# An antibody Fv against SphR, one set of changes at a time

The target is the alkaline phosphatase synthesis transcriptional regulatory protein SphR from the Terrabacteria group, possibly just one domain of it.

Target sequence: MAIRDGKTVDLTAKEYDLIELLMRNPRRVYSRENLMNVVWGYAYAGDYRTVDVHIRRLREKLEKNPAEPEYIMTKWGVGYYFKG

Starting Fv: VH: DVQLQESGPSLVKPSQTLSLTCSVTGDSVDSRLWSWIRKFPGNRLEYMGYVYRGIFTNYNPSLKSRISITRDTSKNQYYLDLNSVTTEDTATYYCANVSGEYWGQGTLVTVSA VL: DIVLTQSPATLSVTPGNSVSLSCRASQSVLLSLHWYQQKSHESPRLLIKYASTLESGIPSRFRGRGRGTRFRLSINSVETEDFGMYFCQQNRGGRYTFGGGTKLEIK

Folding the sequences together gives this model.
């Protein structure tokens, strides 16, 4: 259960695991493979685009402007990080 | 080197608010997720919640109606407020970063009439 | 909430011998399980993060393994400084819980 600017934000368990992993290690870039392994587990059943979908959902829920994120960032060709 | 130190009362009466301060040195209070954890008599640990700047908090649902964790960038401190305490809130309270690398020394708070 | 059950509750060992401590989760926590040591009159000390990653400054005699619901902390050739409490902790889904602890004591 998360609160943003004093309001409850409804995150799924996967969304929570993803954002906390990023926030715990600010500026560290995680590949989609790294994020899949930690958040979804090492199971080859999933498409790495699952990570991209969850990042988009997190931005929609947590960023003031999801199209111009302040915190949940992409490092193109590498992965995702929390700007901090 | 990052150091955390708890401060606040050691004795609080039932129904009052327990207020603790964690002073952070060696790092900015805005650079990490900062948490409160308590240890009850009998060695049971309970995670209370954490704060990230003025943006994001995560509270243990069992405490959500009573807990507030806030921070003050200018003093480089963060705080625990636990409302309506009972004797069951008697515990040693720790401040720590969420990842667990840094912990304060702990402060025993007794709730007693 | 996810319940973490640690066993045994107390483990007596002669220094120099090796031990293994168990932590079982009521549902999968994937790799989001961490191990702490707490000696008498001290604050908790992080040993292992994410099931198997040794924290900086922790002796290599400590080893974590497991995933999902079953986790173990191994201490190879226990030293006198290792006696104390050991706790597992998980953070899956943003819901932080601790196990009840295992006391490691001198035999």
């Amino acid at each position: 259960m998360a609160i943003r600017d004093g309001k409850t934000v409804d995150l799924t368990a996967k969304e929570y695991d993803l954002i906390e992993l990023l926030m715990r290690n600010p500026r560290r870039v995680y590949s989609r493979e790294n994020l899949m392994n930690v958040v979804w587990g090492y199971a080859y059943a999933g498409d790495y685009r699952t990570v991209d979908v969850h990042i988009r959902r997190l931005r929609e829920k947590l960023e003031k402007n999801p199209a111009e994120p302040e915190y949940i960032m992409t490092k193109w060709g590498v992965g995702y990080y929390f700007k901090g | 080197d990052v150091q955390l130190q708890e401060s606040g009362p050691s004795l609080v009466k039932p129904s009052q608010t327990l207020s603790l301060t964690c002073s952070v040195t060696g790092d900015s209070v805005d650079s990490r997720l900062w948490s409160w954890i308590r240890k009850f008599p009998g060695n049971r640990l309970e995670y209370m919640g954490y704060v990230y700047r003025g943006i994001f908090t995560n509270y243990n649902p069992s405490l959500k109606s009573r807990i507030s964790i806030t921070r003050d960038t200018s003093k480089n401190q963060y705080y625990l407020d636990l409302n309506s305490v009972t004797t069951e809130d008697t515990a040693t309270y720790y401040c720590a970063n969420v990842s667990g690398e840094y912990w304060g020394q702990g402060t025993l708070v007794t709730v007693s009439a | 909430d996810i319940v973490l059950t640690q066993s045994p509750a107390t483990l007596s060992v002669t220094p120099g011998n090796s031990v293994s401590l168990s932590c079982r989760a009521s549902q999968s926590v994937l790799l989001s399980l961490h191990w702490y040591q707490q000696k008498s009159h001290e604050s908790p000390r992080l040993l292992i993060k994410y099931a198997s990653t040794l924290e900086s400054g922790i002796p290599s005699r400590f080893r974590g393994r497991g995933r999902g619901t079953r986790f173990r902390l191994s201490i190879n050739s226990v030293e006198t400084e290792d006696f104390g409490m050991y706790f597992c902790q998980q953070n899956r889904g943003g819901r932080y819980t601790f196990g009840g602890g295992t006391k490691l004591e001198i035999k």

The starting design sits across a target helix. VL R92 forms a salt bridge with the target's D17, although it also lies near the like-charged K14, and the backbone of VL G93 hydrogen-bonds to D17. Further along, target E20 takes hydrogen bonds from VH Y50, VH N58 and VL Y96, which also reaches R24. VH L33, Y52 and F56 cover a hydrophobic patch made of target M23, L62 and F82, with VH I55 against Y71. On the other side, VL L30 rests on target W40 and G41.

All structures and binding changes here come from computation, and none has been measured in the lab. Each design is compared with the parent, the best design up to that point, and its changes are kept only if it ranks higher. Numbering runs sequentially along each chain, with no antibody scheme applied. Antibody residues carry VH or VL, and the partners they contact are the target's.

## The charged helix face and the neighboring strand

VL L30R + VL R92S leaves computed binding about where it was. In CDR-L3, serine gives up the salt bridge to D17 and only grazes it. In CDR-L1, the new arginine takes over that bridge, inherits the awkward proximity to K14 and hydrogen-bonds to the V39 backbone. The positive charge has moved between loops, which may be why the changes seem to cancel. The parent stays.

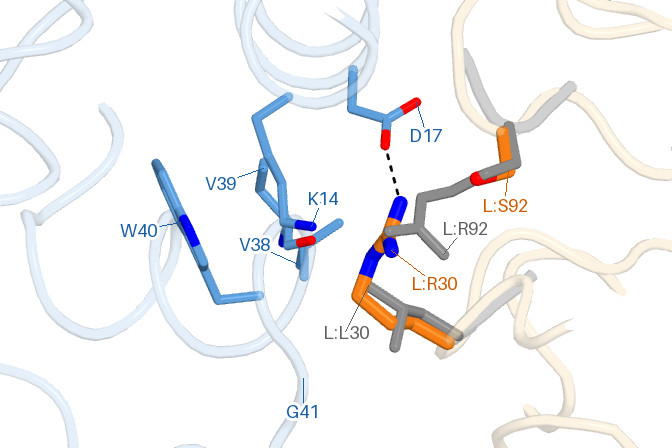
VL L30R + VL R92S near target K14, D17 and V38 to G41, with old side chains in gray, new ones in orange and target residues in blue. In every panel, a dashed line is a polar contact in that particular model; the description keeps to bonds found in a majority of the models.

VH T57R + VL N91Q is predicted to improve binding and becomes the parent. The threonine in CDR-H2 only brushed the target's first strand, whereas VH R57 pairs backbone to backbone with I3, and VH N58 and Y59 now bond to the M1 backbone. The new bonds need no arginine side chain, so its role is unclear. In CDR-L3, the longer glutamine reaches R24, replacing VL Y96 as its hydrogen-bond partner. Either change could account for the gain.

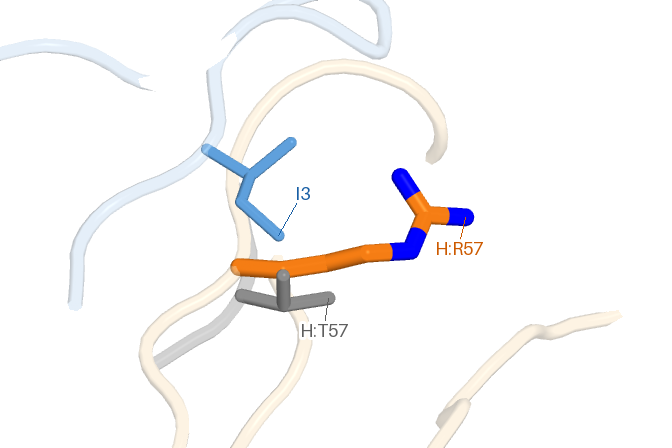
VH T57R beside target I3.

With VH S31N + VH S99D, computed binding goes up again, and both changes are carried forward. VH position 31 has no steady contact before or after. In CDR-H3, a serine that scarcely reached R24 becomes an aspartate that forms a salt bridge with it. That charge pairing is the likelier explanation, though it is not tested alone.

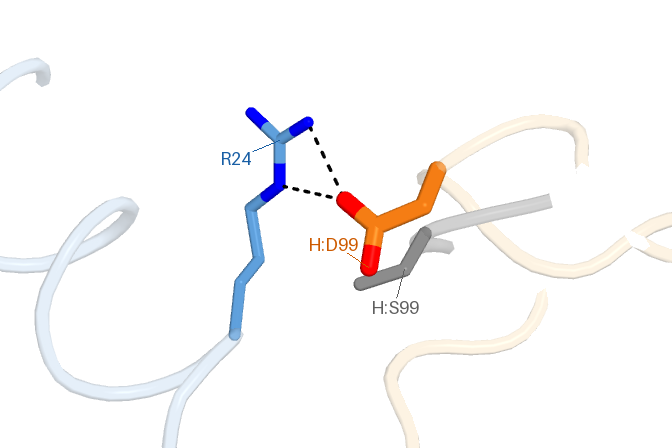
VH S99D beside target R24.

VH Y52M + VH R57F + VL R92H + VL G93Y ranks far lower. VH F57 loses the backbone pairing with I3, and VL H92, probably mostly uncharged, loses the salt bridge to D17. VH M52 still covers F82 and adds M23, while VL Y93 keeps its backbone bond to D17 and leans on A13. The added packing seems a poor trade for the polar anchors, but the blame cannot be divided.

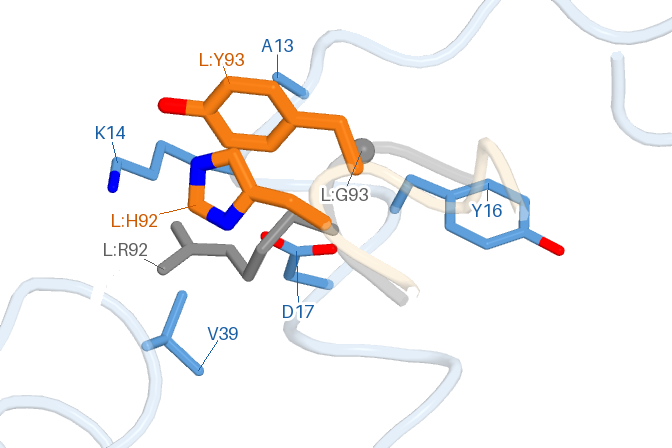
VL G93Y + VL R92H near target A13, K14, Y16, D17 and V39.

VH D99S + VL Q91N, which undoes two earlier changes, is predicted to weaken binding. R24 loses both its salt bridge and its hydrogen bond to the glutamine, and regaining VL Y96 as a partner does not compensate. This supports the value of engaging R24, without saying which residue matters more.

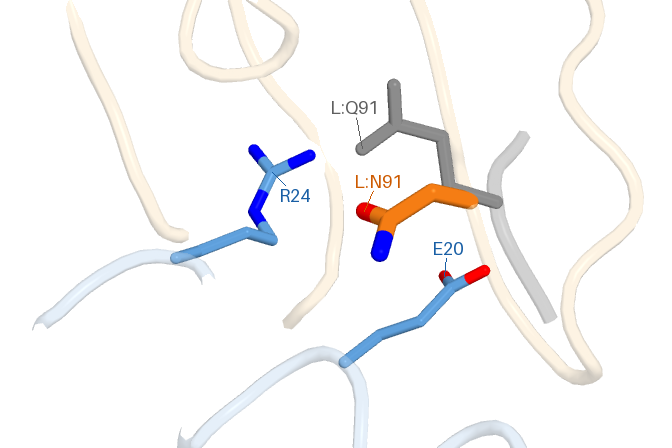
VL Q91N near target E20 and R24.

## The loop margins and the hydrophobic patch

VH D30N + VH G54S + VL L31N + VL S32N ranks higher and is the new parent. None of the three CDR1 positions touches the target steadily, before or after, and VH S54 merely skims R4 and D5. Its neighbor VH I55 gains packing against F82. A subtle shift in loop shape is possible, but the contacts do not really explain the result.

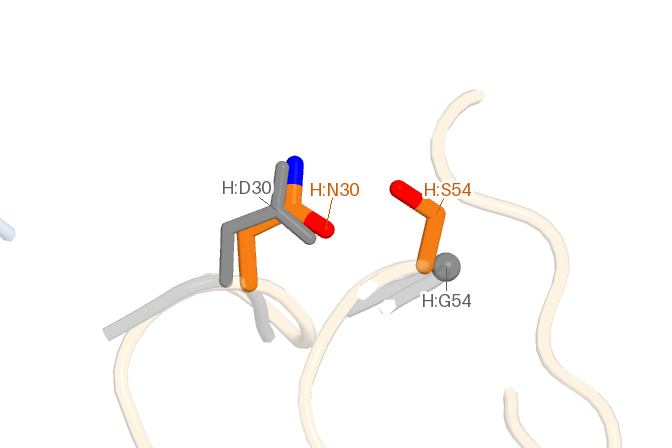
VH G54S + VH D30N, with no target residue close enough to be drawn.

Computed binding drops sharply with VH Y52W + VL L30R. Tryptophan covers M23 and F82 as tyrosine did, but VH I55 loses F82, perhaps displaced by the larger ring. VL R30 swaps packing on G41 for a hydrogen bond to the V38 backbone. With VL R92 present this time, it makes no bridge to D17. Either change may be costly.

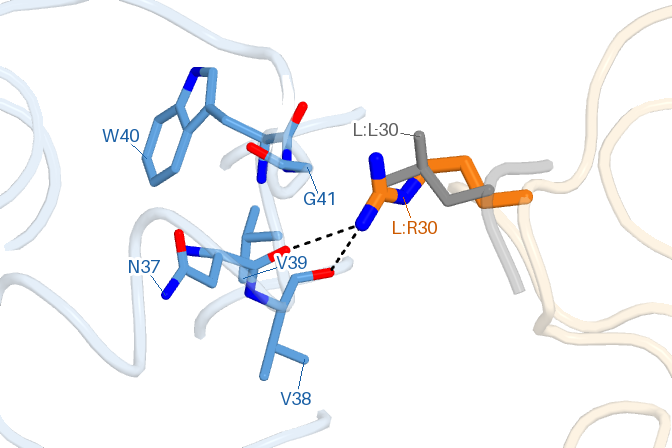
VL L30R beside target N37 to G41.

VH Y52M + VL Y50I is less likely to bind, by the model. Methionine keeps the contacts with M23 and F82, though a flexible chain may fill the space less well than a flat ring. In CDR-L2, isoleucine loses the tyrosine's glancing contact with R24, and VH V98 also comes off that residue. The contact changes are small and give no clear cause.

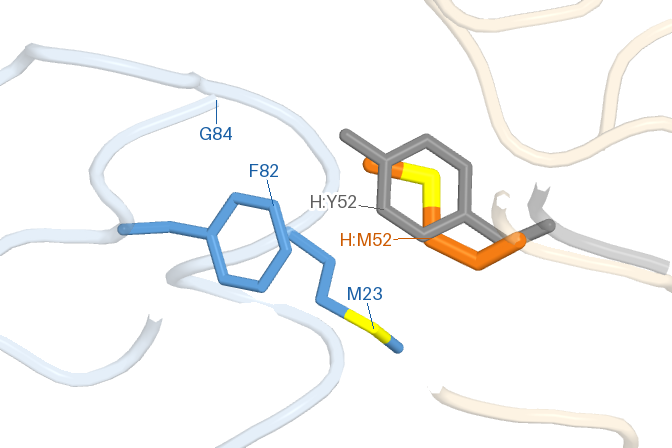
VH Y52M beside target M23, F82 and G84.

## CDR-H2 and CDR-L3 around the helix

VH Y50F + VH Y59P is predicted to impair binding severely. Without its hydroxyl, VH F50 cannot hydrogen-bond to E20 and lies against Y16 instead. Proline has no backbone NH to donate, and VH position 59 loses its pairing with M1, along with its packing on M1 and I3. VH N58 also releases the M1 backbone, so the hold on both helix and strand suffers.

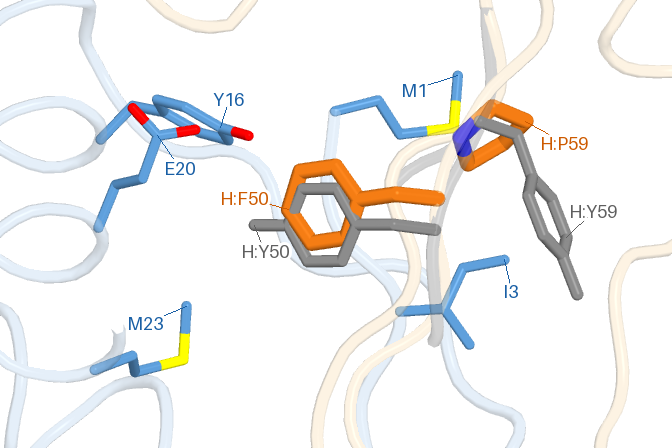
VH Y50F + VH Y59P near target M1, I3, Y16, E20 and M23.

For VH N58P + VL R92K, computed binding goes down a long way. The asparagine linked the M1 backbone and E20 through hydrogen bonds, whereas proline only rests on Y16. Lysine preserves the salt bridge to D17 and adds a bond to the V39 backbone, which makes the proline the more plausible culprit.

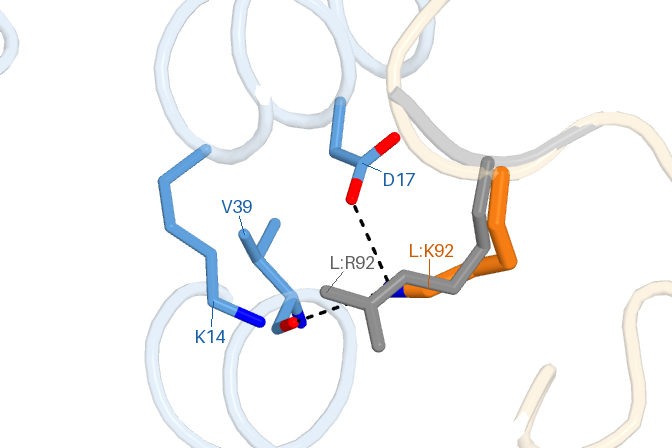
VL R92K near target K14, D17 and V39.

VH N58L + VL G94I ranks much lower, and the model cannot place the Fv with confidence, so there are no new contacts to read. Leucine lacks the amide that suited E20. The glycine lay right by Y16, D17 and E20, where a branched side chain might not fit. Both explanations are inferences from the parent.

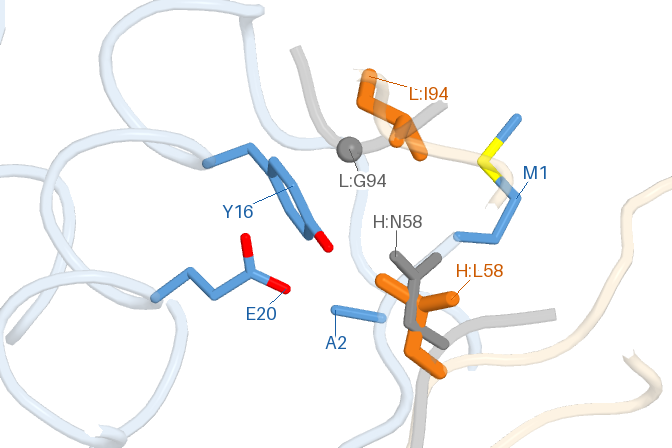
VH N58L + VL G94I with target M1, A2, Y16 and E20.

VH Y50V + VH I55R is predicted to weaken binding greatly. Valine is too short and nonpolar to replace the tyrosine at E20, and makes no steady contact. VH I55 had packed on Y71 and F82, with a backbone bond to R4. Arginine instead forms a salt bridge with D5 and a hydrogen bond to Y71, but sits close to the positive R4. A new salt bridge apparently cannot cover these losses.

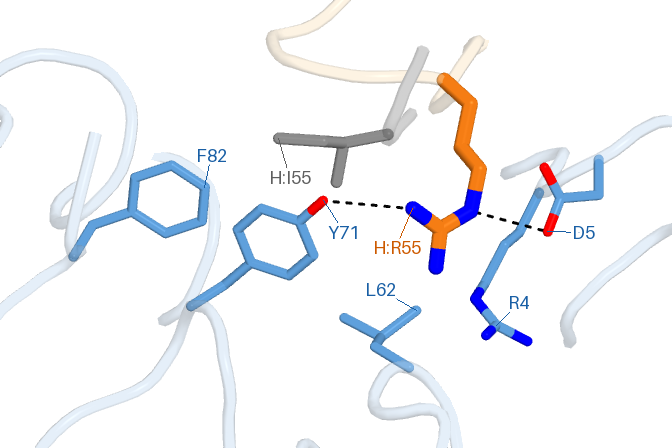
VH I55R among target R4, D5, L62, Y71 and F82.

By the model, VH Y52L + VH F56M + VH Y59M + VL R92N is far less likely to bind, and no reliable pose emerges. In the parent, these three aromatic rings cover M23, F82, L11, L62 and the first strand, while the arginine pairs with D17. Removing so much at once plausibly undoes the interface, but says little about any single position.

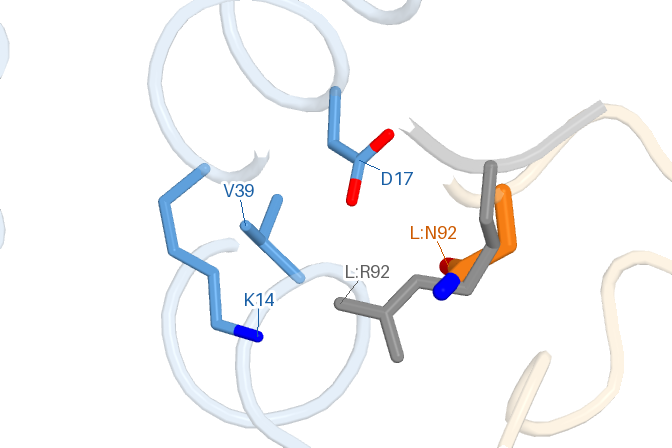
VL R92N near target K14, D17 and V39, with the variant laid onto the parent's pose.

VH Y50W + VH F56M lowers computed binding substantially. Tryptophan hydrogen-bonds to Y16 and packs on Y16 and M23, but leaves E20. Methionine retains A2 and M23 while losing L11 and L62, which the phenylalanine ring reached. Like phenylalanine and valine before it, this replacement for VH Y50 fails to engage E20, although each came with a second change.

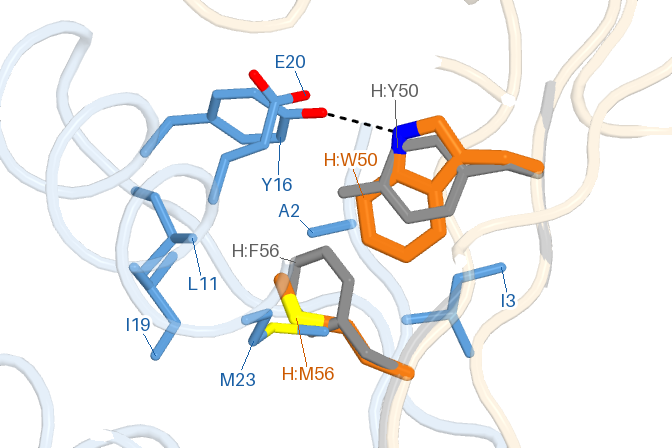
VH F56M + VH Y50W near target A2, I3, L11, Y16, I19, E20 and M23.

## The flanks of CDR-H2

VH L33F + VH N58D ranks well below the parent, a large drop. In CDR-H1, phenylalanine touches M23 and R24 just as leucine did. The aspartate keeps the bond to the M1 backbone but trades E20 for Y16, as one might expect when an amide that can donate to a carboxylate becomes a carboxylate itself. Packing also slips, with VH I55 leaving F82 and VH F56 leaving L62.

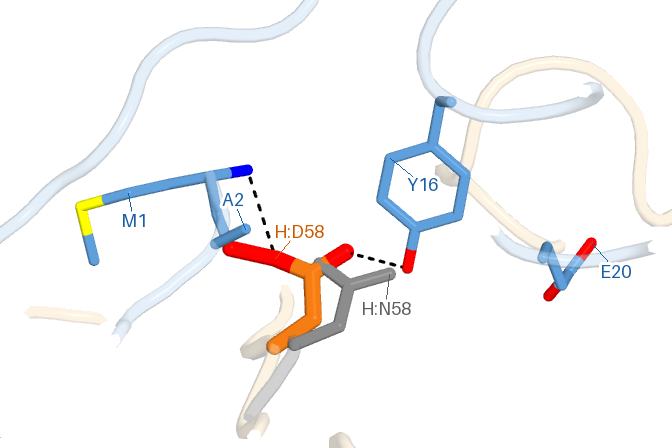
VH N58D near target M1, A2, Y16 and E20.

VH R57F + VL G93R is predicted to impair binding markedly. Phenylalanine again loses the backbone pairing with I3, and VH N58 lets go of M1. VL R93 keeps the backbone bond to D17 and packs on A13, but forms no salt bridge. Both designs with VH F57 also replace VL G93, so loosened strand pairing and loss of the flexible glycine remain competing explanations.

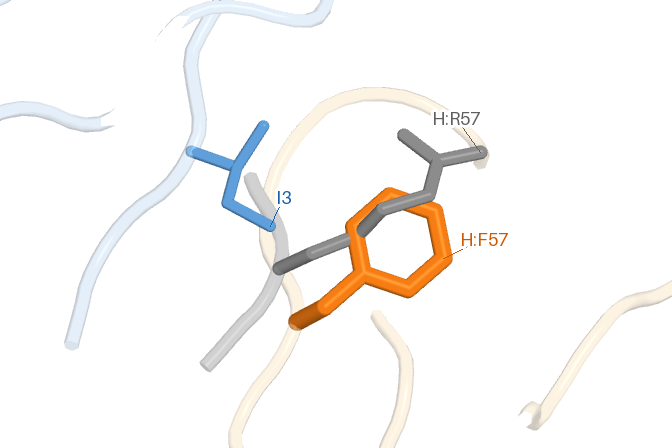
VH R57F beside target I3.

With VH I55K + VL Q91R, computed binding falls steeply. Like arginine at this position, lysine bridges to D5 and hydrogen-bonds to Y71 while giving up F82, and it lies near the target's own K64. VL R91 replaces a hydrogen bond to R24 with a like charge beside it, and VH Y50 loses E20. Both new positive charges have positive neighbors, which probably contributes.

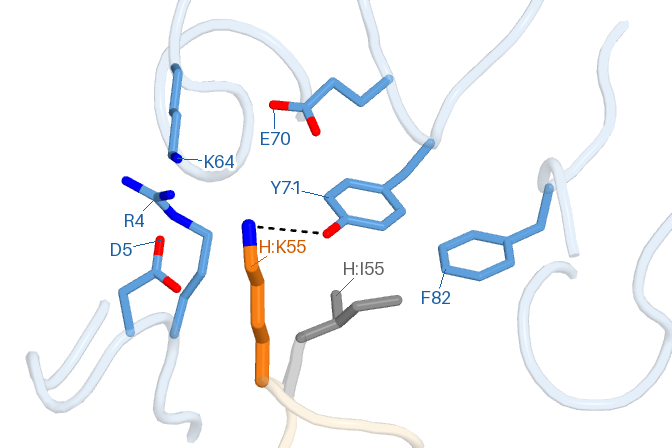
VH I55K among target R4, D5, K64, E70, Y71 and F82.

## What the target wants

The best design carries VH D30N + S31N + G54S + T57R + S99D and VL L31N + S32N + N91Q. It ranks far higher than the start, and its predicted interface is confident.

Final Fv: VH: DVQLQESGPSLVKPSQTLSLTCSVTGDSVNNRLWSWIRKFPGNRLEYMGYVYRSIFRNYNPSLKSRISITRDTSKNQYYLDLNSVTTEDTATYYCANVDGEYWGQGTLVTVSA VL: DIVLTQSPATLSVTPGNSVSLSCRASQSVLNNLHWYQQKSHESPRLLIKYASTLESGIPSRFRGRGRGTRFRLSINSVETEDFGMYFCQQQRGGRYTFGGGTKLEIK

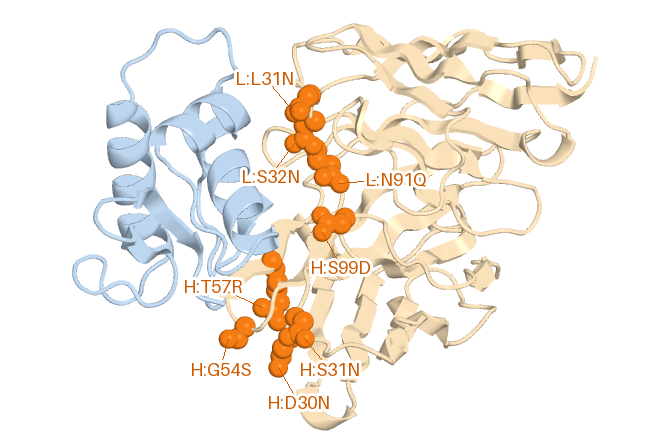
The whole final complex, with the target in pale blue, the Fv in pale orange and side chains that differ from the start as orange spheres.

The predictions favor a binder that answers each charge along the target helix. D17 suits a positive partner, here VL R92. E20 suits hydrogen-bond donors, namely the hydroxyls of VH Y50 and VL Y96 and the amide of VH N58. R24 suits an acid and a neutral amide long enough to reach it, VH D99 and VL Q91.

Beside the helix, the model favors aromatic rings at VH 52 and 56 over the target's M23, F82, L11 and L62, and a compact hydrophobic residue at VH 55 against Y71 and F82. It also favors backbone pairing of VH 57 to 59 with target M1 to I3, though that chain end could look different if the protein is longer.

Since changes always came in groups, the warnings are provisional. The predictions argue against proline at VH 58 or 59, an acid facing E20, positive charge at VH 55 or VL 91, and bulk in place of the VL CDR-L3 glycines. They also argue against giving up the bonds to E20 for contacts with Y16.